The target is an SCP2 domain-containing protein from Parvularculaceae, and the sequence used may be just one domain of it. Its site combines hydrophobic side chains on helices with arginines on neighbouring loops and a strand.

Target sequence: MEELLAQAGDYFRRRFDGVIRIEIDNASSAIWVDGRTEPPVVSMQAPENVSSDFCLWRTSSNTLTRILSPETRRLEGAYIAGRLAISGDMAVMSRLEIGEE

Starting antibody Fv: VH: EVQLVESGGGLVQPGGSLRLSCAASGFTDDDSIMHWVRQAPGKGLEWVAYILRFFNLEYYADSVKGRFTISADTSKNTAYLQMNSLRAEDTAVYYCARDNPGSDDFDDDAGGMDYWGQGTLVTVSS VL: DIQMTQSPSSLSASVGDRVTITCRASQSEEDVDAWYQQKPGKAPKLLIYSADTLESGVPSRFSGSRSGTDFTLTISSLQPEDFATYYCQQFADDTYTFGQGTKVEIK

Predicted complex (target, then binder):
């Protein structure tokens, strides 16, 4: 978990004007990414004043480790393969800079 | 009841342009990947492009990069293929197709291209 | 780019025969591989996705498998409605590739 938090902190570098909740292993654990600030704040605790319409990611720990890898981005592949499910505030996804430096 | 309907095909001269449309209906609360796939007469299938509607991302086959642009209007449930600098080898039936990455659960439920339109013919000839 | 080799390009078979079609790819993303059936004048129809999962409504005589970059479609007992062209499809490097097709004809 600590490693995933560190990886997420390195992955989410730019403000995206929204909040992501990442549910891992059928919600056994969760990471919150508050992109209303720059840089985004990554935490296991829910941010204050989160509306009910946050962006929800559901995935496994293995898939998340691969998505957050600094070598290559795997987000699109994981989503297409169904290893990452995304729901809720989908507009967040258009504001992420996931294919850029 | 799910339907995809392509339109905009026709006869065009080399170097010309056409814009294809793919109107989707019968889908409810659907987040999907939209594709264009073409088939030249008597030939096999060739993938052309897809768009991830909510990721603001699109990808192209090497054969069409720089000439074709895929786009989507989520308010109208419609995808488009702008085709410029058309060549004889672009002559084909163009299908749109939906690719469903699965449910809200991340289990092994990724779909393939499960819904296809009837196709629209593009002919590039002098 | 992905290199795809689908074999055979055509085959002749009788009703009741077991038919096997193979695709080999230079690389593959797990769980995105698919098989399609196409009849003349019709759009393709999805048969198998995620390498081995049957699409809803597809008869159980169809099955798919994968070993590394080798993908196989099997029809255990060919029926008259199965005479068609079959395509494999793969995803890698953020792009899709279809095999060149296999025409299954009546003997």
């Amino acid at each position: 978990m600590e490693e995933l938090l560190a990886q997420a902190g390195d992955y989410f570098r730019r403000r995206f004007d929204g909040v992501i909740r990442i549910e891992i292993d059928n919600a056994s654990s969760a990471i919150w990414v508050d992109g209303r600030t720059e840089p985004p704040v990554v935490s296991m605790q829910a941010p204050e004043n989160v509306s009910s319409d946050f962006c929800l990611w559901r995935t496994s720990s293995n898939t998340l480790t691969r998505i957050l890898s600094p070598e290559t981005r795997r987000l699109e592949g994981a989503y297409i393969a169904g290893r990452l499910a995304i729901s809720g505030d989908m507009a967040v996804m258009s504001r992420l800079e996931i294919g850029e430096e | 009841e799910v339907q995809l309907v392509e339109s905009g095909g026709g006869l065009v001269q080399p170097g010309g342009s056409l814009r294809l449309s793919c109107a989707a209906s019968g889908f409810t609360d659907d987040d999907s990947i939209m594709h264009w796939v073409r088939q030249a007469p008597g030939k096999g299938l060739e993938w052309v492009a897809y768009i991830l509607r909510f990721f603001n991302l699109e990808y192209y086959a090497d054969s069409v990069k720089g000439r074709f642009t895929i786009s989507a209007d989520t308010s109208k449930n419609t995808a488009y293929l702008q085709m410029n600098s058309l060549r004889a080898e672009d002559t084909a039936v163009y299908y749109c197709a939906r690719d469903n990455p699965g449910s809200d659960d991340f289990d092994d439920d990724a779909g393939g291209m499960d819904y296809w339109g009837q196709g629209t013919l593009v002919t590039v000839s002098s | 780019d992905i290199q795809m080799t689908q074999s055979p390009s055509s085959l002749s078979a009788s009703v009741g025969d077991r038919v096997t079609i193979t695709c080999r790819a230079s690389q593959s993303e797990e769980d995105v591989d698919a098989w399609y059936q196409q009849k003349p004048g019709k759009a393709p129809k999805l048969l198998i996705y995620s390498a081995d999962t049957l699409e809803s409504g597809v008869p159980s005589r169809f099955s798919g498998s994968r070993s590394g970059t080798d993908f196989t479609l099997t029809i255990s007992s060919l029926q008259p409605e199965d005479f068609a062209t079959y395509y494999c499809q793969q995803f890698a490097d953020d792009t899709y590739t279809f095999g060149q097709g296999t025409k299954v004809e009546i003997k």

Numbering runs sequentially along each chain. Antibody residues are marked HC (heavy chain) or LC (light chain), and unmarked residues belong to the target. All structures and binding outcomes here are computed, not measured. Each trial modifies the incumbent, the best design so far.

## Trial 1

Is the interaction likely to be reinforced by HC Y50H + HC D105Q + LC D31Y? No, it is likely undermined.

In the incumbent, HC Tyr50 rests against Ile80, HC Asp105 skims the Arg58 region, and LC Asp31 forms a salt bridge with Arg83. The variant cannot be placed reliably, so its contacts are unknown. A smaller, more polar histidine may cover Ile80 poorly, but no substitution is isolated.

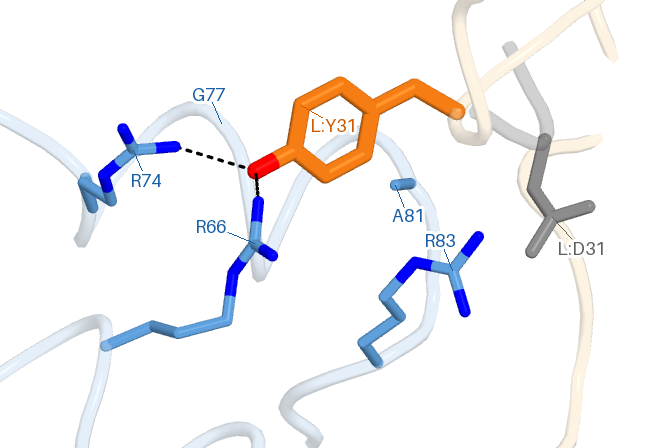
LC D31Y near target Arg74, Ala81 and Arg83, with the old side chain gray, the new one orange and target residues blue. These views use one predicted model apiece and draw its polar contacts as dashes; only those that persist from model to model count as bonds in the text.

## Trial 2

Could you tell me whether LC E30D + LC F91D is likely to hurt the interaction? Yes, it likely hurts a great deal.

LC Glu30 pairs with Arg83, and LC Phe91 lies against Ile80. The variant has no dependable pose. Plausibly, the shorter acid struggles to reach the arginine, or a charge is costly where an aromatic ring covered a hydrophobic surface.

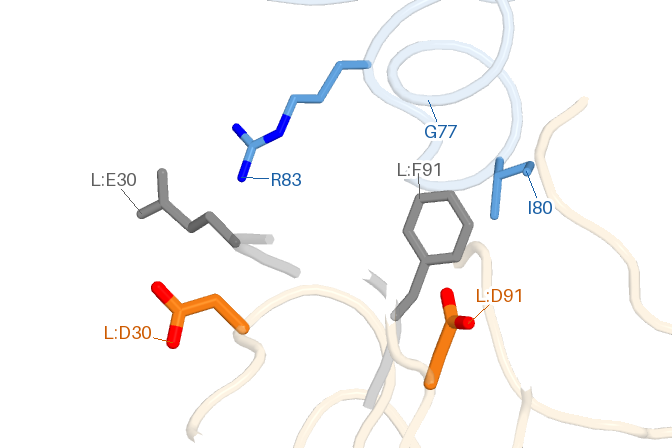
LC E30D and LC F91D with target Gly77, Ile80 and Arg83.

## Trial 3

Does the HC D31T + HC G111A variant bind more tightly than the incumbent? No, it is predicted to bind about as tightly.

Neither original residue holds a steady contact. HC Thr31 gains a backbone hydrogen bond to Tyr79, while HC Ala111 stays unengaged. HC Phe54 reaches Met93 but loses its backbone bond with Ser94, and HC Leu52 leaves Glu76. These shifts may cancel.

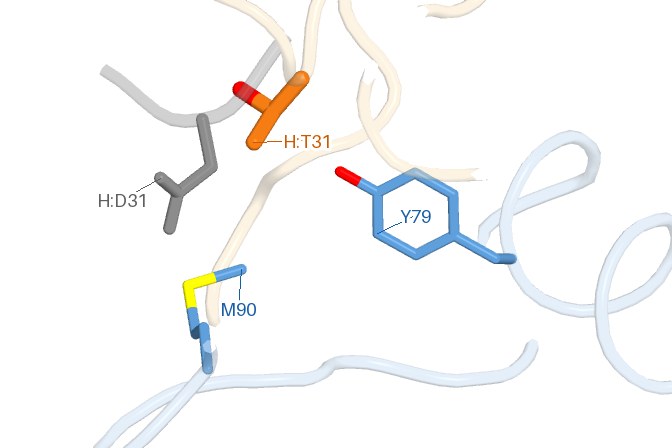
HC D31T with target Tyr79 and Met90.

## Trial 4

Is binding impaired by HC I33P + HC D104T? No, it is predicted to be preserved.

Proline, also nonpolar, takes over the contact of HC Ile33 with Ile80. HC Thr104 loses the backbone hydrogen bond to Arg58, but HC Asp105 forms a salt bridge there, perhaps compensating. HC Pro101 slips off Ile80, and HC Ala110 off Ala81.

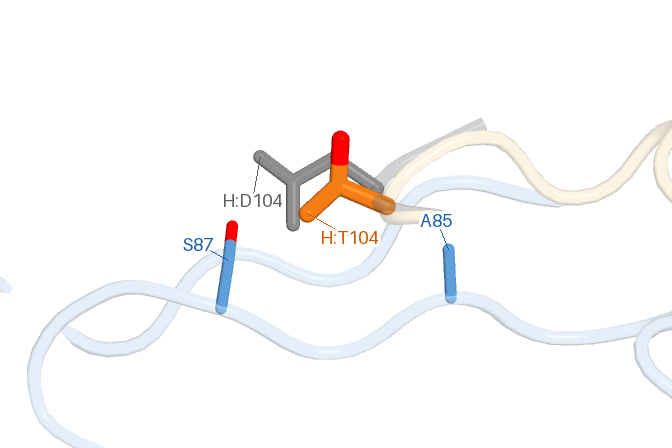
HC D104T with target Ala85 and Ser87.

## Trial 5

Is the interaction likely to be reinforced by HC Y50W + HC F55H + HC D104S? No, it is likely undermined severely.

The incumbent's HC Phe55 nestles among Leu75, Tyr79, Ile86, Met93 and Ile98, while HC Tyr50 meets Ile80 and HC Asp104 bonds to Arg58. No trustworthy pose emerges for the variant. Histidine may be too polar for that hydrophobic cluster, or tryptophan too bulky beside Ile80.

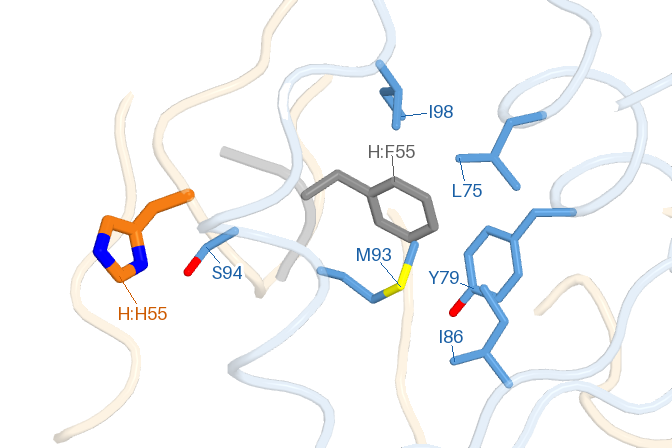
HC F55H, laid onto the earlier pose, with target Leu75, Tyr79, Ile86, Met93 and Ile98.

## Trial 6

Would you say HC D107S + HC A110S + LC V32I is likely to hurt the interaction? Yes, it likely does.

Beforehand, HC Asp107 brushes Gly82, HC Ala110 sits against Ala81, and LC Val32 covers Ile80 and Ala81. The variant's placement is uncertain. A hydroxyl or extra branched bulk might fit poorly beside Ala81, though the cause remains open.

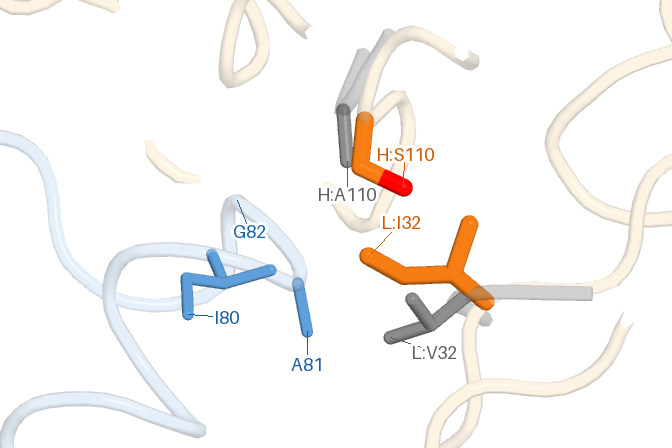
LC V32I and HC A110S with target Ile80, Ala81 and Gly82.

## Trial 7

Does the HC S103V + HC D104F variant bind more tightly than the incumbent? No, less tightly, according to the prediction.

HC Val103 gives up the serine's faint contact with Ala85. HC Phe104 loses the backbone bond to Arg58 and only grazes it, while HC Phe106 withdraws from Ser60 and Arg83. That bond was dispensable in trial 4, so the likelier problem is adding hydrophobic bulk that finds little to bury.

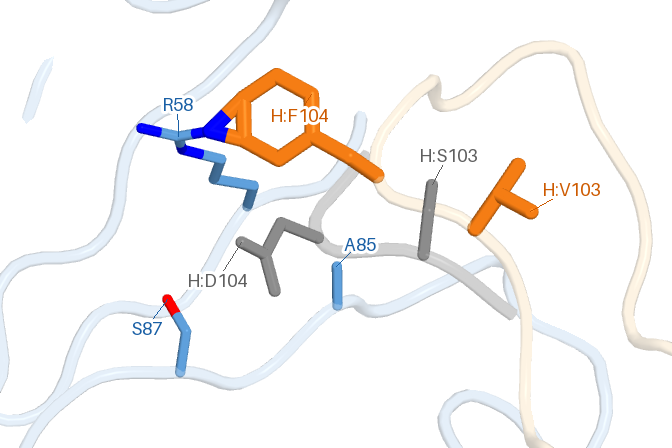
HC D104F and HC S103V with target Arg58, Ala85 and Ser87.

## Trial 8

Is binding impaired by HC L57I + HC F106V? No, the model has it preserved.

HC Ile57 meets Glu76 as the leucine did. HC Phe106 spanned Asn26, Arg58, Thr59, Ser60 and Arg83, whereas valine keeps only Arg58. Either the ring contributes little, or a new salt bridge from LC Asp93 to Arg74 offsets its loss.

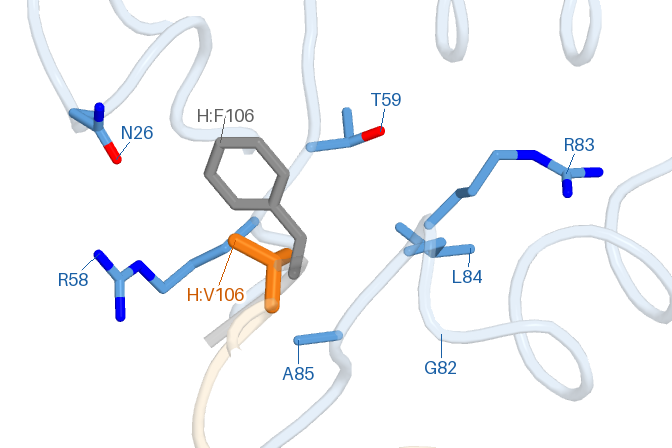
HC F106V with target Asn26, Arg58, Thr59 and Arg83.

## Trial 9

Is the interaction likely to be reinforced by HC I33T + HC F54K + HC Y59L? No, it is likely undermined badly.

HC Ile33 contacts Ile80, HC Phe54 lies on Met90 with its backbone bonded to Ser94, and HC Tyr59 skims Glu76. The variant yields no reliable pose. Bringing a hydroxyl and a charge to hydrophobic surfaces is a plausible cause.

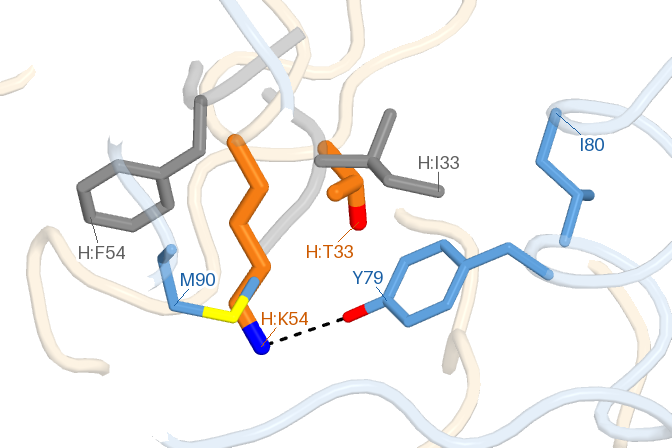
HC F54K and HC I33T with target Tyr79, Ile80 and Met90.

## Trial 10

Could you say whether LC D31G + LC V32L is likely to hurt the interaction? No, it probably stays about the same.

LC Leu32 covers Ile80 and Ala81 as the valine did. Glycine removes the salt bridge from LC Asp31 to Arg83, which suggests that losing this bridge does not by itself explain trial 1.

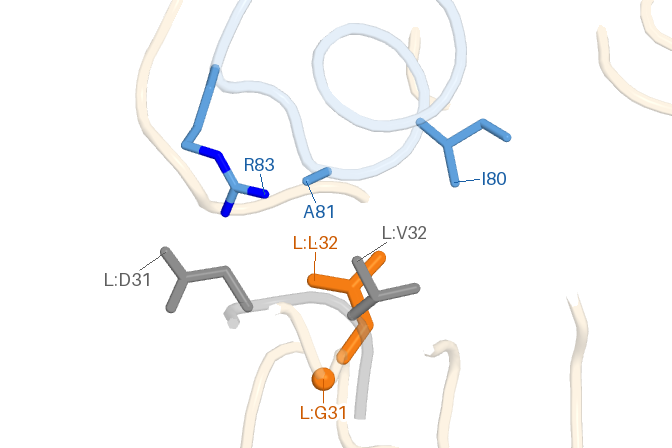
LC V32L and LC D31G with target Ile80, Ala81 and Arg83.

## Trial 11

Does the HC D31P + HC F106V variant bind more tightly than the incumbent? No, its predicted affinity is much the same.

HC position 31 has no steady contact before or after. This time HC Val106 keeps none of the phenylalanine's contacts, and nothing new compensates, strengthening the inference that this ring is expendable.

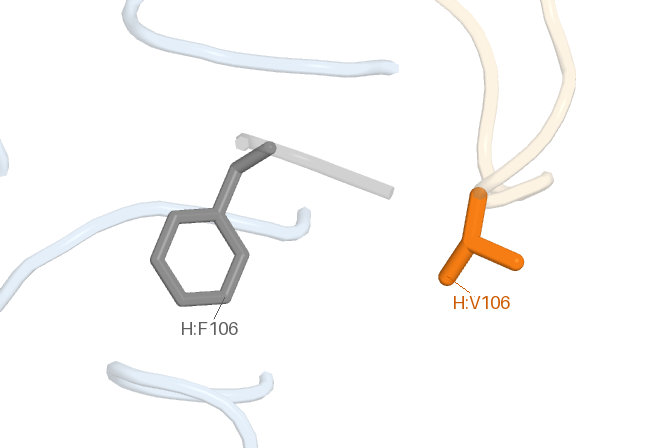
HC F106V, with the old binder laid onto the new pose and no target residue close enough to draw.

## Trial 12

Is binding impaired by HC I33L + HC F54L + LC D94N? Not at all; it is predicted to be greatly enhanced, and this variant becomes the incumbent.

HC Leu33 keeps the Ile80 contact, although HC Leu52 loses its own. HC Leu54 retains Met90 and the Ser94 backbone bond while adding Tyr79 and Met93, perhaps because a flexible aliphatic chain fits more snugly than a ring. LC Asn94 hydrogen-bonds to the Arg73 backbone, where aspartate had no steady contact; unlike the acid, an amide can donate such a bond. The credit cannot be divided among the substitutions.

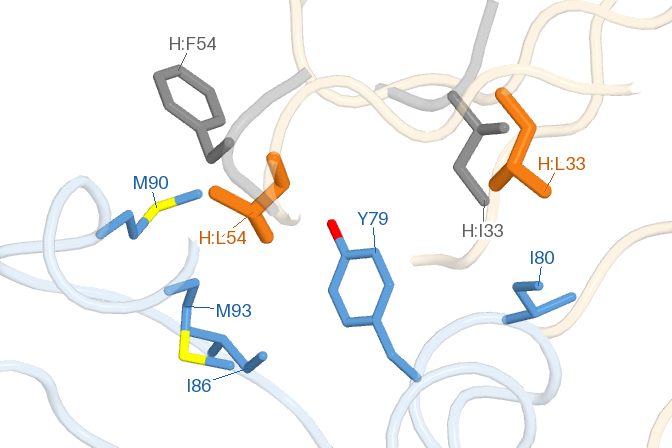
HC F54L and HC I33L with target Tyr79, Ile80, Met90 and Met93.

## Trial 13

Is the interaction likely to be reinforced by HC L57K + HC D104T + LC Y96I? No, it is likely left as is.

Despite its opposite charge, HC Lys57 only grazes Glu76, which the leucine rested against. HC Tyr59 now hydrogen-bonds to that glutamate, and LC Asn94 also contacts it. HC Thr104 keeps the backbone bond to Arg58, while LC Ile96 drops the tyrosine's faint contact with Ile80.

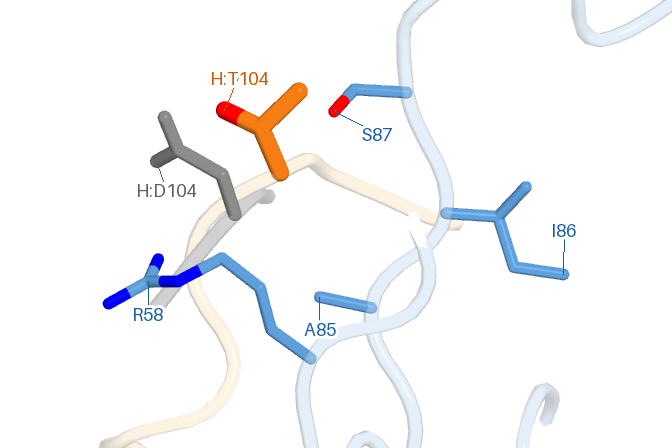
HC D104T with target Arg58, Ala85, Ile86 and Ser87.

## Trial 14

Could you let me know whether HC Y50F + HC Y59Q + LC Y96W is likely to hurt the interaction? Yes, it likely hurts.

LC Trp96 presses on Ile80, which the tyrosine only brushed, but HC Phe50 loosens there and LC Val32 loses that contact. The larger ring may crowd its neighbours. HC Gln59 abandons light contacts with Arg73 and Glu76, HC Leu52 leaves Glu76, and the LC Asn94 bond to Arg73 disappears.

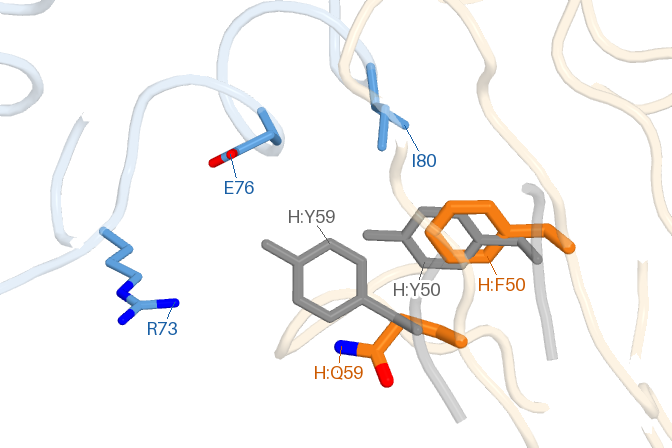
HC Y50F and HC Y59Q with target Arg73, Glu76 and Ile80.

## Trial 15

Does the HC L57S + HC F106I variant bind more tightly than the incumbent? Yes, it is predicted to bind more tightly, and it becomes the incumbent.

HC Ser57 keeps the leucine's contact with Glu76 and adds a hydrogen bond, as a hydroxyl beside a carboxylate can. HC Tyr59 settles against Glu76 and bonds to Arg73, and HC Leu52 regains Ile80. HC Ile106 retains Arg58 and Thr59 but releases Asp25 and Arg83. The new polar bonds may explain the gain, though neither substitution is tested alone.

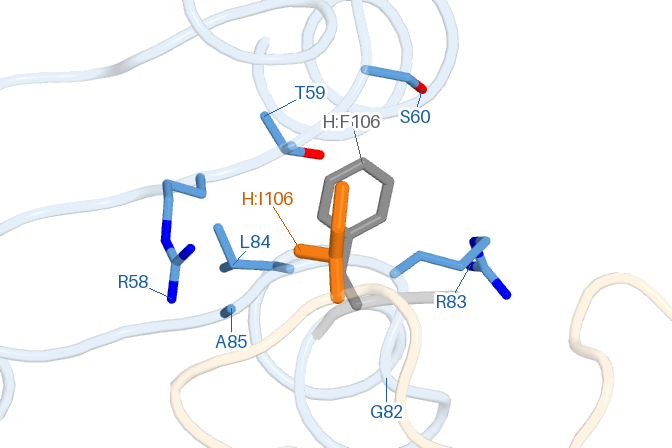
HC F106I with target Arg58, Thr59 and Arg83.

## What the target wants

The best design overall carries HC I33L + HC F54L + HC L57S + HC F106I + LC D94N. Its modelled interface is confident, and its predicted binding is far better than the starting design's.

Final design: VH: EVQLVESGGGLVQPGGSLRLSCAASGFTDDDSLMHWVRQAPGKGLEWVAYILRLFNSEYYADSVKGRFTISADTSKNTAYLQMNSLRAEDTAVYYCARDNPGSDDIDDDAGGMDYWGQGTLVTVSS VL: DIQMTQSPSSLSASVGDRVTITCRASQSEEDVDAWYQQKPGKAPKLLIYSADTLESGVPSRFSGSRSGTDFTLTISSLQPEDFATYYCQQFADNTYTFGQGTKVEIK

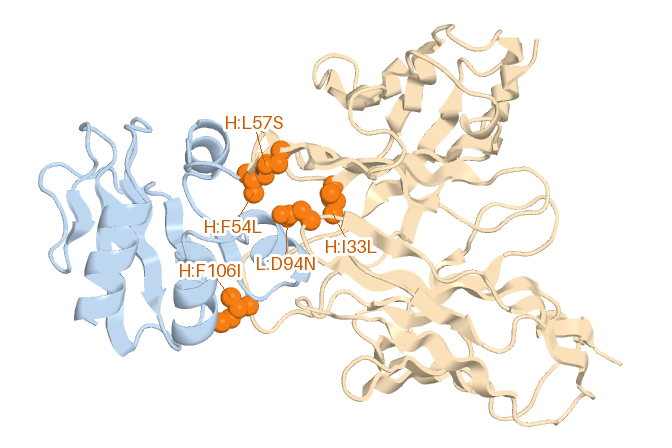
The final complex, with the target pale blue, the binder pale orange and side chains that differ from the start as orange spheres.

The predictions favor a hydrophobic core. HC Leu33, HC Tyr50, HC Leu52, HC Pro101, LC Val32 and LC Phe91 surround Ile80, while HC Leu54 and HC Phe55 cover the surface formed by Leu75, Tyr79, Ile86, Met90 and Met93.

Around that core, they favor hydrogen-bonding side chains: HC Ser57 for Glu76, and HC Tyr59 and LC Asn94 for Arg73. The acids LC Glu29 and LC Glu30 pair with Arg74 and Arg83. HC positions 102 to 104 bond through their backbone to Tyr79, Ile86 and Arg58, and HC position 106 needs no aromatic ring.

Since substitutions came in groups, the warnings are inferences. The predictions argue against polar or charged replacements in the core, replacing HC Tyr50, crowding Ile80 with tryptophan, and adding hydrophobic bulk at HC positions 103 and 104.